Interviewer: The surface our nanobody covers is a patch of loops and helices on a glutaredoxin-like domain (DUF836) from Moraxella cuniculi.

The target sequence is: MSTILSPSTRLILAQLNTNKHLLSHAHPDGTQIIAEILACFTTTHAAKTWYLLGTDGCHLCQIATQTVNQALSIITNPPTLATLDLSDSSDLLLVDMLGSSIPILIANNRLLCYPFGLMDITQIINP

The starting nanobody is: QVQLVESGGGLVQPGRSLRLSCAASGYDDEILSMAWYRQAPGKQRELVASIFIGGNTLYADSVKGRFTISRDNGKNTVYLQMNSLKPEDTAVYYCNVGGEKYWGQGTQVTVSS

Modelled complex:
């Protein structure tokens, strides 16, 4: 069994099914949680990168991508938006815990679970 | 009303095969992933295999090369072909779809000589 996710991260992520907004605000463990999530994927991080976690064939993921790109288009020197496919995760526990919550925007030490709109994204830019 | 109906379980000898089916009904939106889980007595429920709307699949290490998950386009039905069954595969098998909180009764698979 792959164990990239720490027990404390697992406990917090397990709560997303009942509280989709748990990580849409600053959280004391947010940096650790995001680092552990990203470690489940093969990524090469450029500085200032946001991630949209979804899956191929997902209509809501296409809508979410368009919404994020719209929000970024009005920012001077915006972050890069990269996509992650949950089916590529090296940790099966992550698939189990996040499969009902995608698409998820991972940005500025927050996880925004869909549905989200332009106003939600601007709030994480200007908290 | 959302319903998940598992079928295809049974008692088989080691080395034999079973094919599980799960029909999902009552969904108005696209189903992003469908999955099989299993729970053996005294153990936690574990993910066995997932198939995503785009066709990508994931398998637990313990079943790779022996089990195949597949999905029927347009029927919201997921299958688990289980080959080379071992006593360790004995469990109640459940299907689930992304976003669904409810679990059915599952289908019992027993592998015993």
């Amino acid at each position: 069994m792959s164990t990239i996710l720490s027990p404390s991260t697992r406990l917090i992520l397990a709560q997303l099914n009942t509280n989709k907004h748990l990580l849409s605000h600053a959280h004391p463990d947010g940096t650790q949680i995001i680092a552990e999530i990203l470690a489940c994927f093969t990524t090469t991080h450029a500085a200032k990168t946001w991630y949209l976690l979804g899956t191929d064939g997902c209509h809501l993921c296409q809508i979410a991508t368009q919404t994020v790109n719209q929000a970024l288009s009005i920012i001077t020197n915006p972050p890069t938006l990269a996509t992650l496919d949950l089916s590529d995760s090296s940790d099966l526990l992550l698939v189990d815990m996040l499969g009902s919550s995608i698409p998820i925007l991972i940005a500025n030490n927050r996880l925004l679970c869909y549905p989200f709109g332009l106003m939600d994204i601007t709030q994480i830019i200007n908290p | 009303q959302v319903q998940l109906v598992e079928s295809g379980g049974g008692l088989v000898q080691p080395g034999r095969s079973l094919r599980l089916s799960c029909a999902a009904s009552g969904y108005d939106d696209e189903i992003l992933s469908m999955a099989w889980y299993r729970q053996a007595p005294g153990k936690q429920r574990e993910l066995v295999a997932s198939i995503f709307i785009g066709g990508n699949t994931l398998y637990a290490d313990s079943v790779k090369g022996r089990f195949t998950i597949s999905r029927d386009n347009g029927k919201n039905t997921v299958y688990l072909q289980m080959n080379s069954l071992k006593p360790e595969d004995t469990a109640v098998y459940y299907c689930n779809v992304g976003g669904e909180k409810y679990w059915g009764q599952g289908t019992q698979v027993t592998v015993s000589s």

What is that surface like?

Designer: It includes a target loop from Thr55 to Cys58, helical residues such as Leu86, Ser87, Leu92, Val95 and Asp96, and a loop carrying Gly99, Ser100 and Ile102. Numbering is sequential along each chain, with no antibody scheme. All structures and binding outcomes here are computed predictions, not measurements. Each design is compared with the parent sequence, meaning the best so far. The starting nanobody cannot be placed on the target with confidence.

Interviewer: Gain, loss or no change from Lys101Arg in CDR3?

Designer: No change is predicted. The arginine keeps the positive charge and just grazes target Thr18. The edit is not kept.

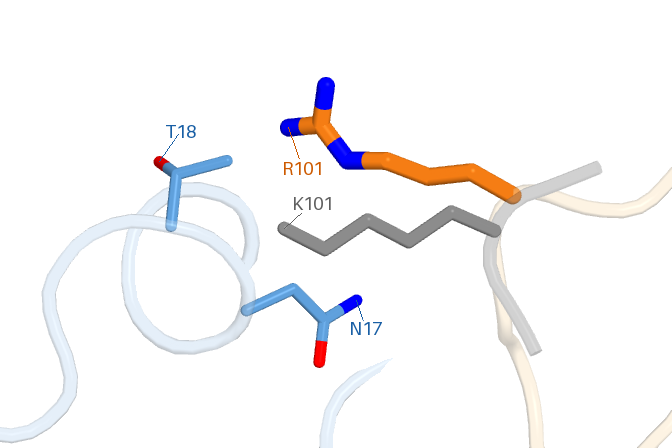
Lys101Arg beside target Asn17 and Thr18, with the old side chain gray, the new one orange and target residues blue. These views use one predicted model apiece and draw its polar contacts as dashes; the text counts only contacts that most of the models share.

Interviewer: Would Ile53Ser in CDR2 make the binder better?

Designer: Probably not; it looks worse, so Ile53 stays. A hydrophobic side chain becomes small and polar, but neither version docks reliably, so contacts cannot explain the loss.

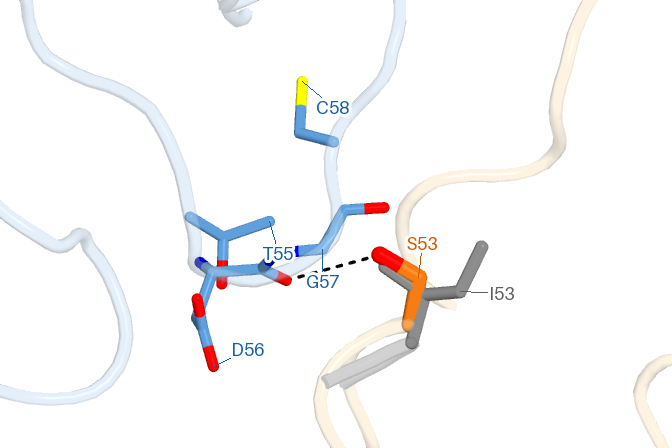
Ile53Ser with target Thr55, Asp56, Gly57 and Cys58.

Interviewer: Should Lys101Leu be considered a gain-of-binding variant?

Designer: No, predicted binding is unchanged. Removing this CDR3 charge leaves the placement uncertain, and the parent sequence stands.

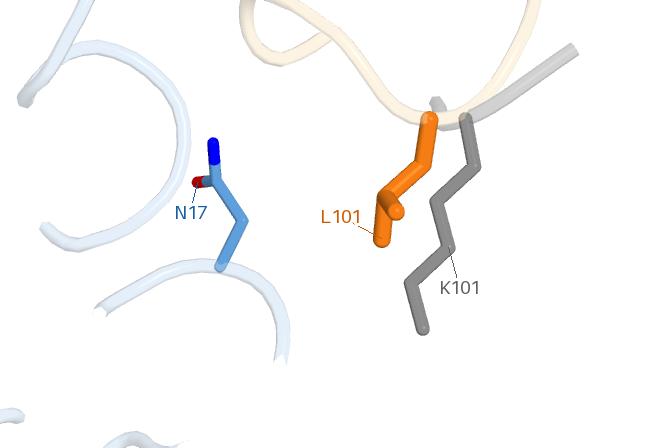
Lys101Leu with target Asn17.

Interviewer: Gain, loss or no change from Phe52Asn in CDR2?

Designer: A predicted loss, so Phe52 stays. An aromatic ring gives way to a small amide, though without a trustworthy pose I cannot point to a lost contact.

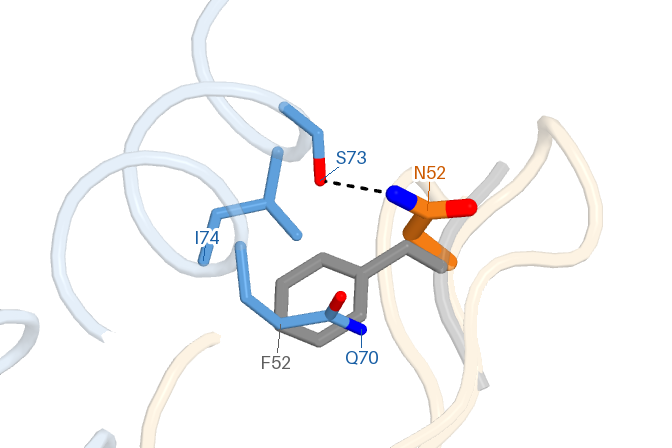
Phe52Asn with target Gln70, Ser73 and Ile74, the old binder laid onto the new pose.

Interviewer: Would Ser33Ile in CDR1 improve the binder?

Designer: Probably, yes, and by a large margin. The nanobody now takes a well-defined position, with Ile33 against target Gly99. Glycine leaves its backbone accessible, and a larger hydrophobic side chain plausibly covers it better than serine can. This becomes the parent sequence.

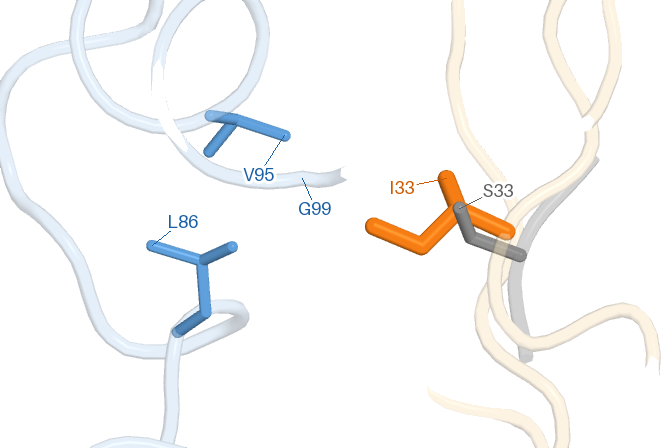
Ser33Ile with target Leu86, Val95 and Gly99.

Interviewer: Does Asp28Thr/Leu32Ile/Phe52Met, across CDR1 and CDR2, count as a gain-of-binding variant?

Designer: No, it is predicted to lose binding heavily and is dropped. In the parent sequence, Asp28 has no lasting contact, Leu32 rests on target Cys58 and Ile102, and Phe52 sits against target Thr55, Leu86, Ser87 and Val95. After the edits, no reliable pose remains. Reshaping two packing side chains may be responsible, but their effects cannot be separated.

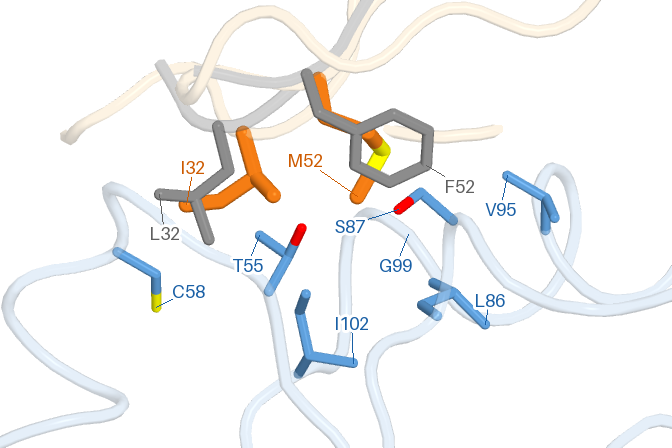
Phe52Met and Leu32Ile with target Thr55, Cys58, Leu86, Ser87, Val95 and Ile102.

Interviewer: Is Leu58Ile in CDR2 a gain, a loss or no change?

Designer: No change in the prediction. Both side chains lie against target Ser87, Leu92 and Val95, so this mostly hydrophobic spot seems to accept either shape. The binder keeps Leu58.

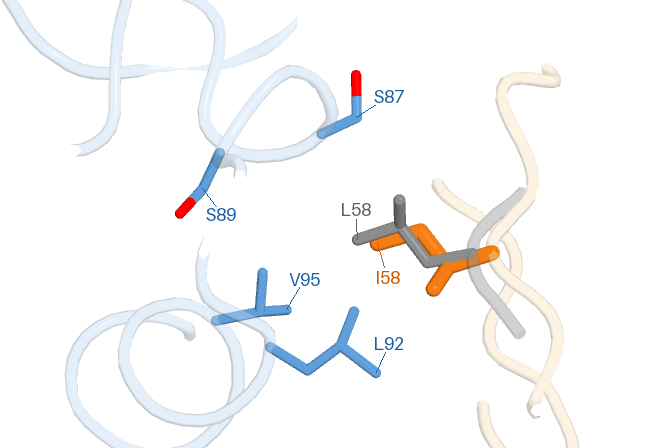
Leu58Ile with target Ser87, Ser89, Leu92 and Val95.

Interviewer: Would Gly98Phe in CDR3 make the binder better?

Designer: Probably, yes. Glycine only brushes target Ser100, whereas phenylalanine spreads over target Val95, Asp96, Gly99 and Ser100. The binder's framework Leu47 also gains contact with target Asp96. The ring likely fills space that glycine leaves empty, beside the spot Ile33 covers. Phe98 joins the parent sequence.

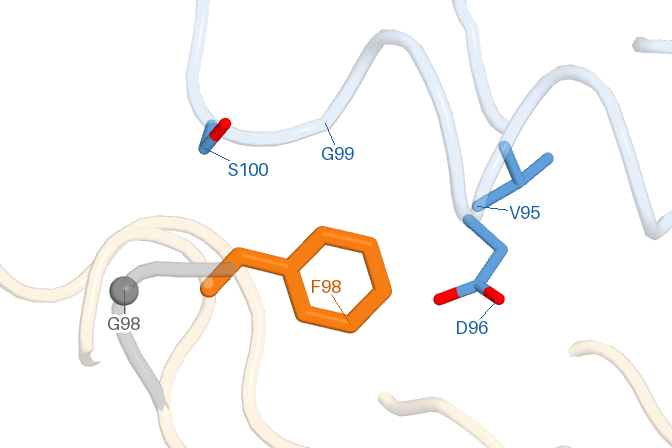
Gly98Phe with target Val95, Asp96, Gly99 and Ser100.

Interviewer: Should Ile33Val in CDR1 be considered a gain-of-binding variant?

Designer: No, predicted binding falls sharply. Valine is just one carbon smaller, yet the steady contact with target Gly99 disappears. Hydrophobic character alone seems insufficient here without the length to reach the target. Ile33 stays.

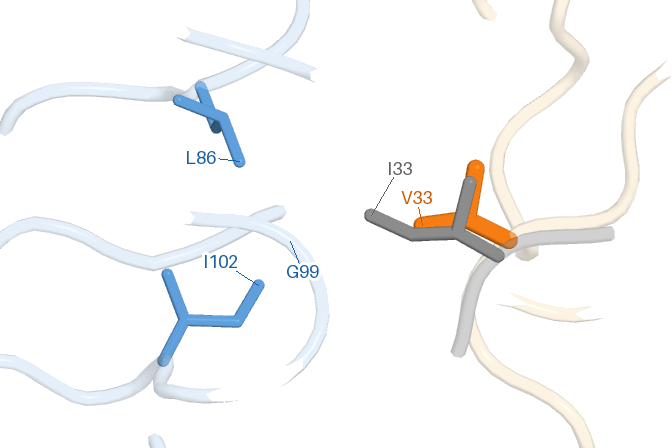
Ile33Val with target Leu86, Gly99 and Ile102.

Interviewer: Gain, loss or no change from Glu100Asp in CDR3?

Designer: No change is expected. Neither acid holds a contact with the target, which may be why shortening the side chain matters so little. The edit is not carried forward.

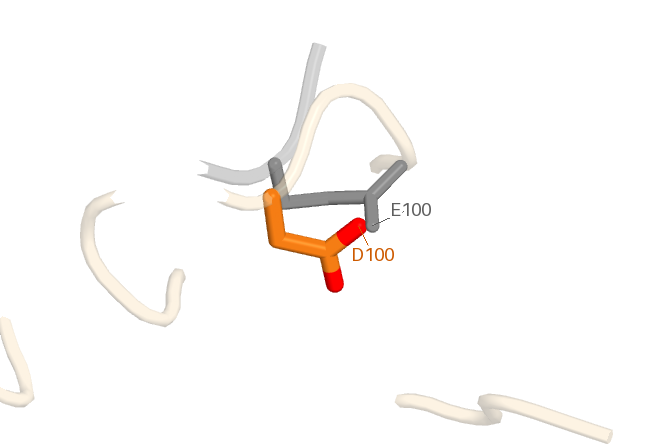
Glu100Asp, with no target residue close enough to be drawn.

Interviewer: Would Phe52Ser/Asn56Gln/Phe98Asn, in CDR2 and CDR3, make a better binder?

Designer: Probably not; it looks far worse and is set aside. In the parent sequence, both rings meet target Val95 and its surroundings, while Asn56 hydrogen-bonds to target Ser87. The variant cannot be placed reliably. Trading two aromatics for small polar residues probably removes much of the packing, and the longer amide may fit less well, but no edit is isolated.

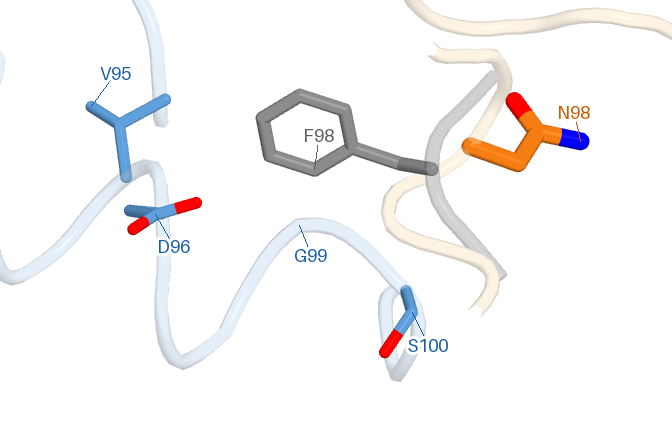
Phe98Asn with target Val95, Asp96, Gly99 and Ser100, the variant laid onto the earlier design's pose.

Interviewer: Is Glu30Arg/Leu32Ile/Phe98Gly, in CDR1 and CDR3, a gain-of-binding variant?

Designer: No, a large loss of binding is predicted, and the parent sequence stands. The pose becomes uncertain. The edits reverse the charge of Glu30, which hydrogen-bonds to the backbone of target His59, reshape Leu32 against target Cys58 and Ile102, and remove the Phe98 ring. That removal undoes an earlier gain and likely contributes, though its share is unknown.

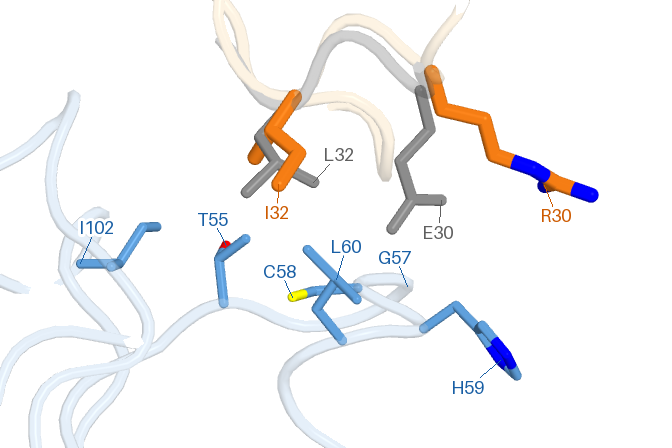
Leu32Ile and Glu30Arg with target Cys58, His59 and Ile102, the variant laid onto the earlier design's pose.

Interviewer: On the current parent sequence, is Lys101Arg a gain, a loss or no change?

Designer: Again no predicted change. Lysine has no stable contact, while arginine hydrogen-bonds to the backbone of target Asn17. Such a bond may do little more than replace one to water. The edit is not kept.

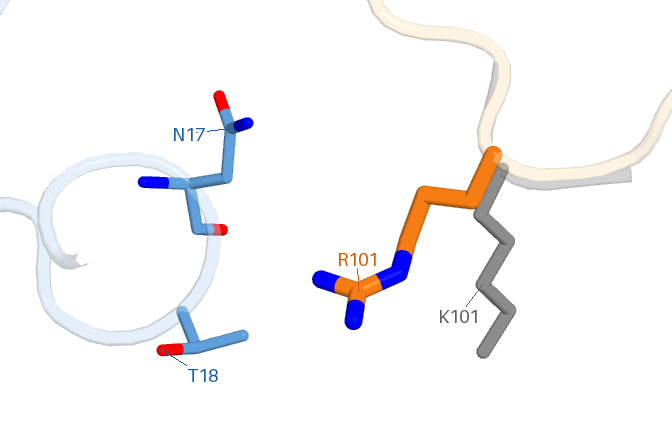
Lys101Arg with target Asn17 and Thr18.

Interviewer: Would Gly99Tyr/Glu100Asp/Lys101Arg, all in CDR3, make the binder better?

Designer: Probably, yes, and it becomes the parent sequence. The contacts do not explain why. The binder's Gly99 skims target Ser100, but Tyr99 has no steady partner, nor does Asp100, and Arg101 only grazes target Thr18. Meanwhile, target Val95 gains contact with binder Leu47 and loses it with Leu58. Glu100Asp and Lys101Arg are each neutral alone, so tyrosine might be influencing the loop's shape, but the gain could equally need the combination.

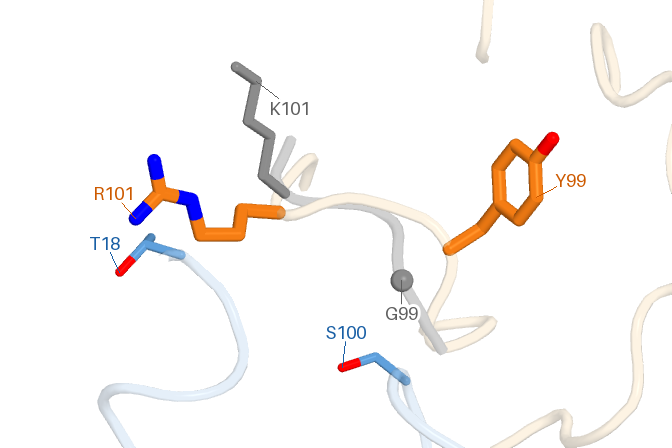
Lys101Arg and Gly99Tyr with target Thr18 and Ser100.

Interviewer: Should Ser50Tyr in CDR2 be considered a gain-of-binding variant?

Designer: No, it loses predicted binding. Serine lightly touches target Leu92 and Val95, while tyrosine presses against target Val95 and Asp96 and hydrogen-bonds to the latter's backbone. However, binder Tyr37 stops packing against target Asp96, and binder Leu47 and Phe98 both lose target Val95. The bulky ring seems to make its contacts at its neighbours' expense, so Ser50 stays.

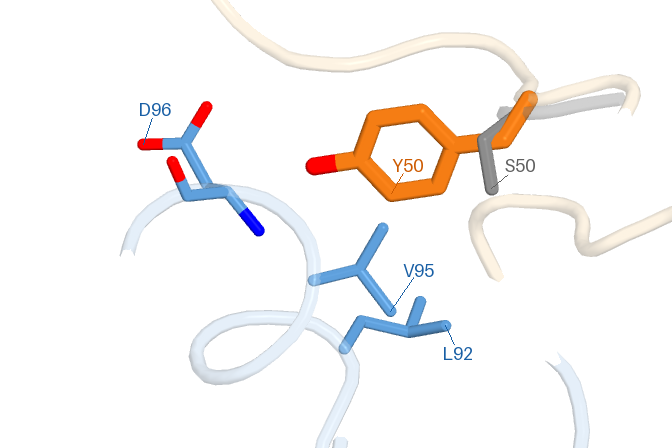
Ser50Tyr with target Leu92, Val95 and Asp96.

Interviewer: Gain, loss or no change from Ile33Gln/Ile53Gln/Arg101Tyr, one edit in each CDR?

Designer: A large predicted loss, so none is kept. Where Ile33 sits firmly on target Gly99, Gln33 only brushes target Leu86, Val95 and Gly99. Gln53 retains the contact with target Gly57 and adds a hydrogen bond to its backbone. Tyr101 goes beyond arginine's light touch, lying against target Asn17 and bonding to the backbones of Asn17 and Thr18. Target Val95 regains binder Leu58 but loses Phe98. Given its earlier sensitivity, I suspect position 33, although this design does not isolate it.

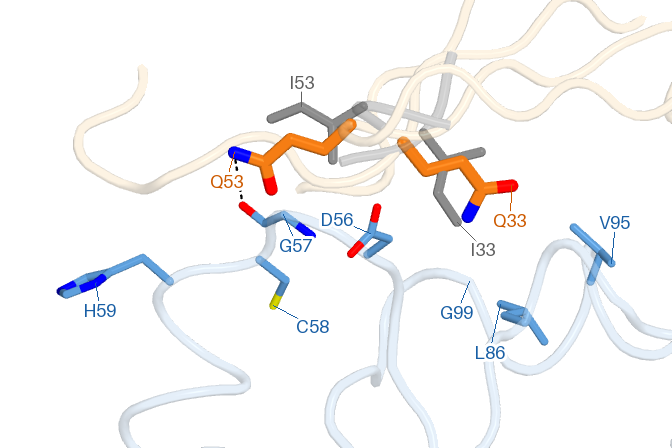
Ile53Gln and Ile33Gln with target Gly57, Leu86, Val95 and Gly99.

Interviewer: Which design comes out best overall?

Designer: The one carrying Ser33Ile/Gly98Phe/Gly99Tyr/Glu100Asp/Lys101Arg. Its predicted binding is far better than the start's, and its interface is modelled with confidence.

Its sequence is: QVQLVESGGGLVQPGRSLRLSCAASGYDDEILIMAWYRQAPGKQRELVASIFIGGNTLYADSVKGRFTISRDNGKNTVYLQMNSLKPEDTAVYYCNVFYDRYWGQGTQVTVSS

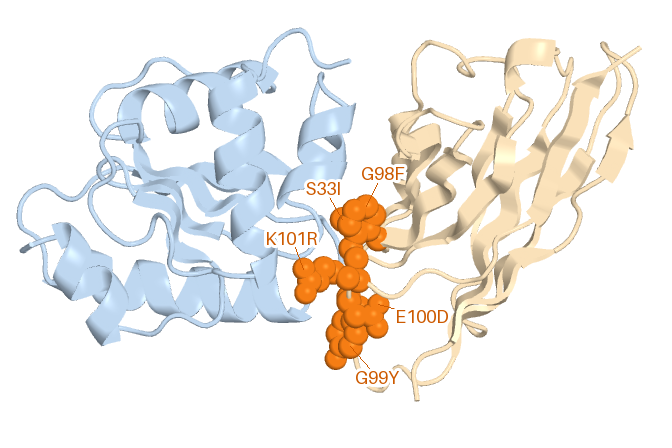
The whole final complex, with the target pale blue, the binder pale orange and side chains that differ from the start as orange spheres.

Interviewer: What does this target want from a binder?

Designer: The predictions favor closely fitted hydrophobic packing around target Val95 and Gly99. The clearest evidence is for isoleucine at binder position 33, long enough to reach target Gly99, and phenylalanine at 98, covering target Val95, Asp96, Gly99 and Ser100. The binder's aromatic Phe52 and aliphatic Leu47 and Leu58 extend that patch, while its Leu32 and Ile53 meet target Cys58 and Gly57, respectively.

Modelled hydrogen bonds accompany the packing: binder Glu30 to the backbone of target His59, Tyr37 to target Asp96, Asn56 to target Ser87, and the Gly54 backbone to that of target Asp96. None of these binder residues is edited alone, so their importance is less certain. Binder Tyr99, Asp100 and Arg101 are favored as a set, despite little direct contact.

The predictions argue against shortening binder position 33, putting small polar residues at 52 or 53, removing the ring at 98, or crowding position 50 with tyrosine. They favor preserving the central packing over adding hydrogen bonds at its expense.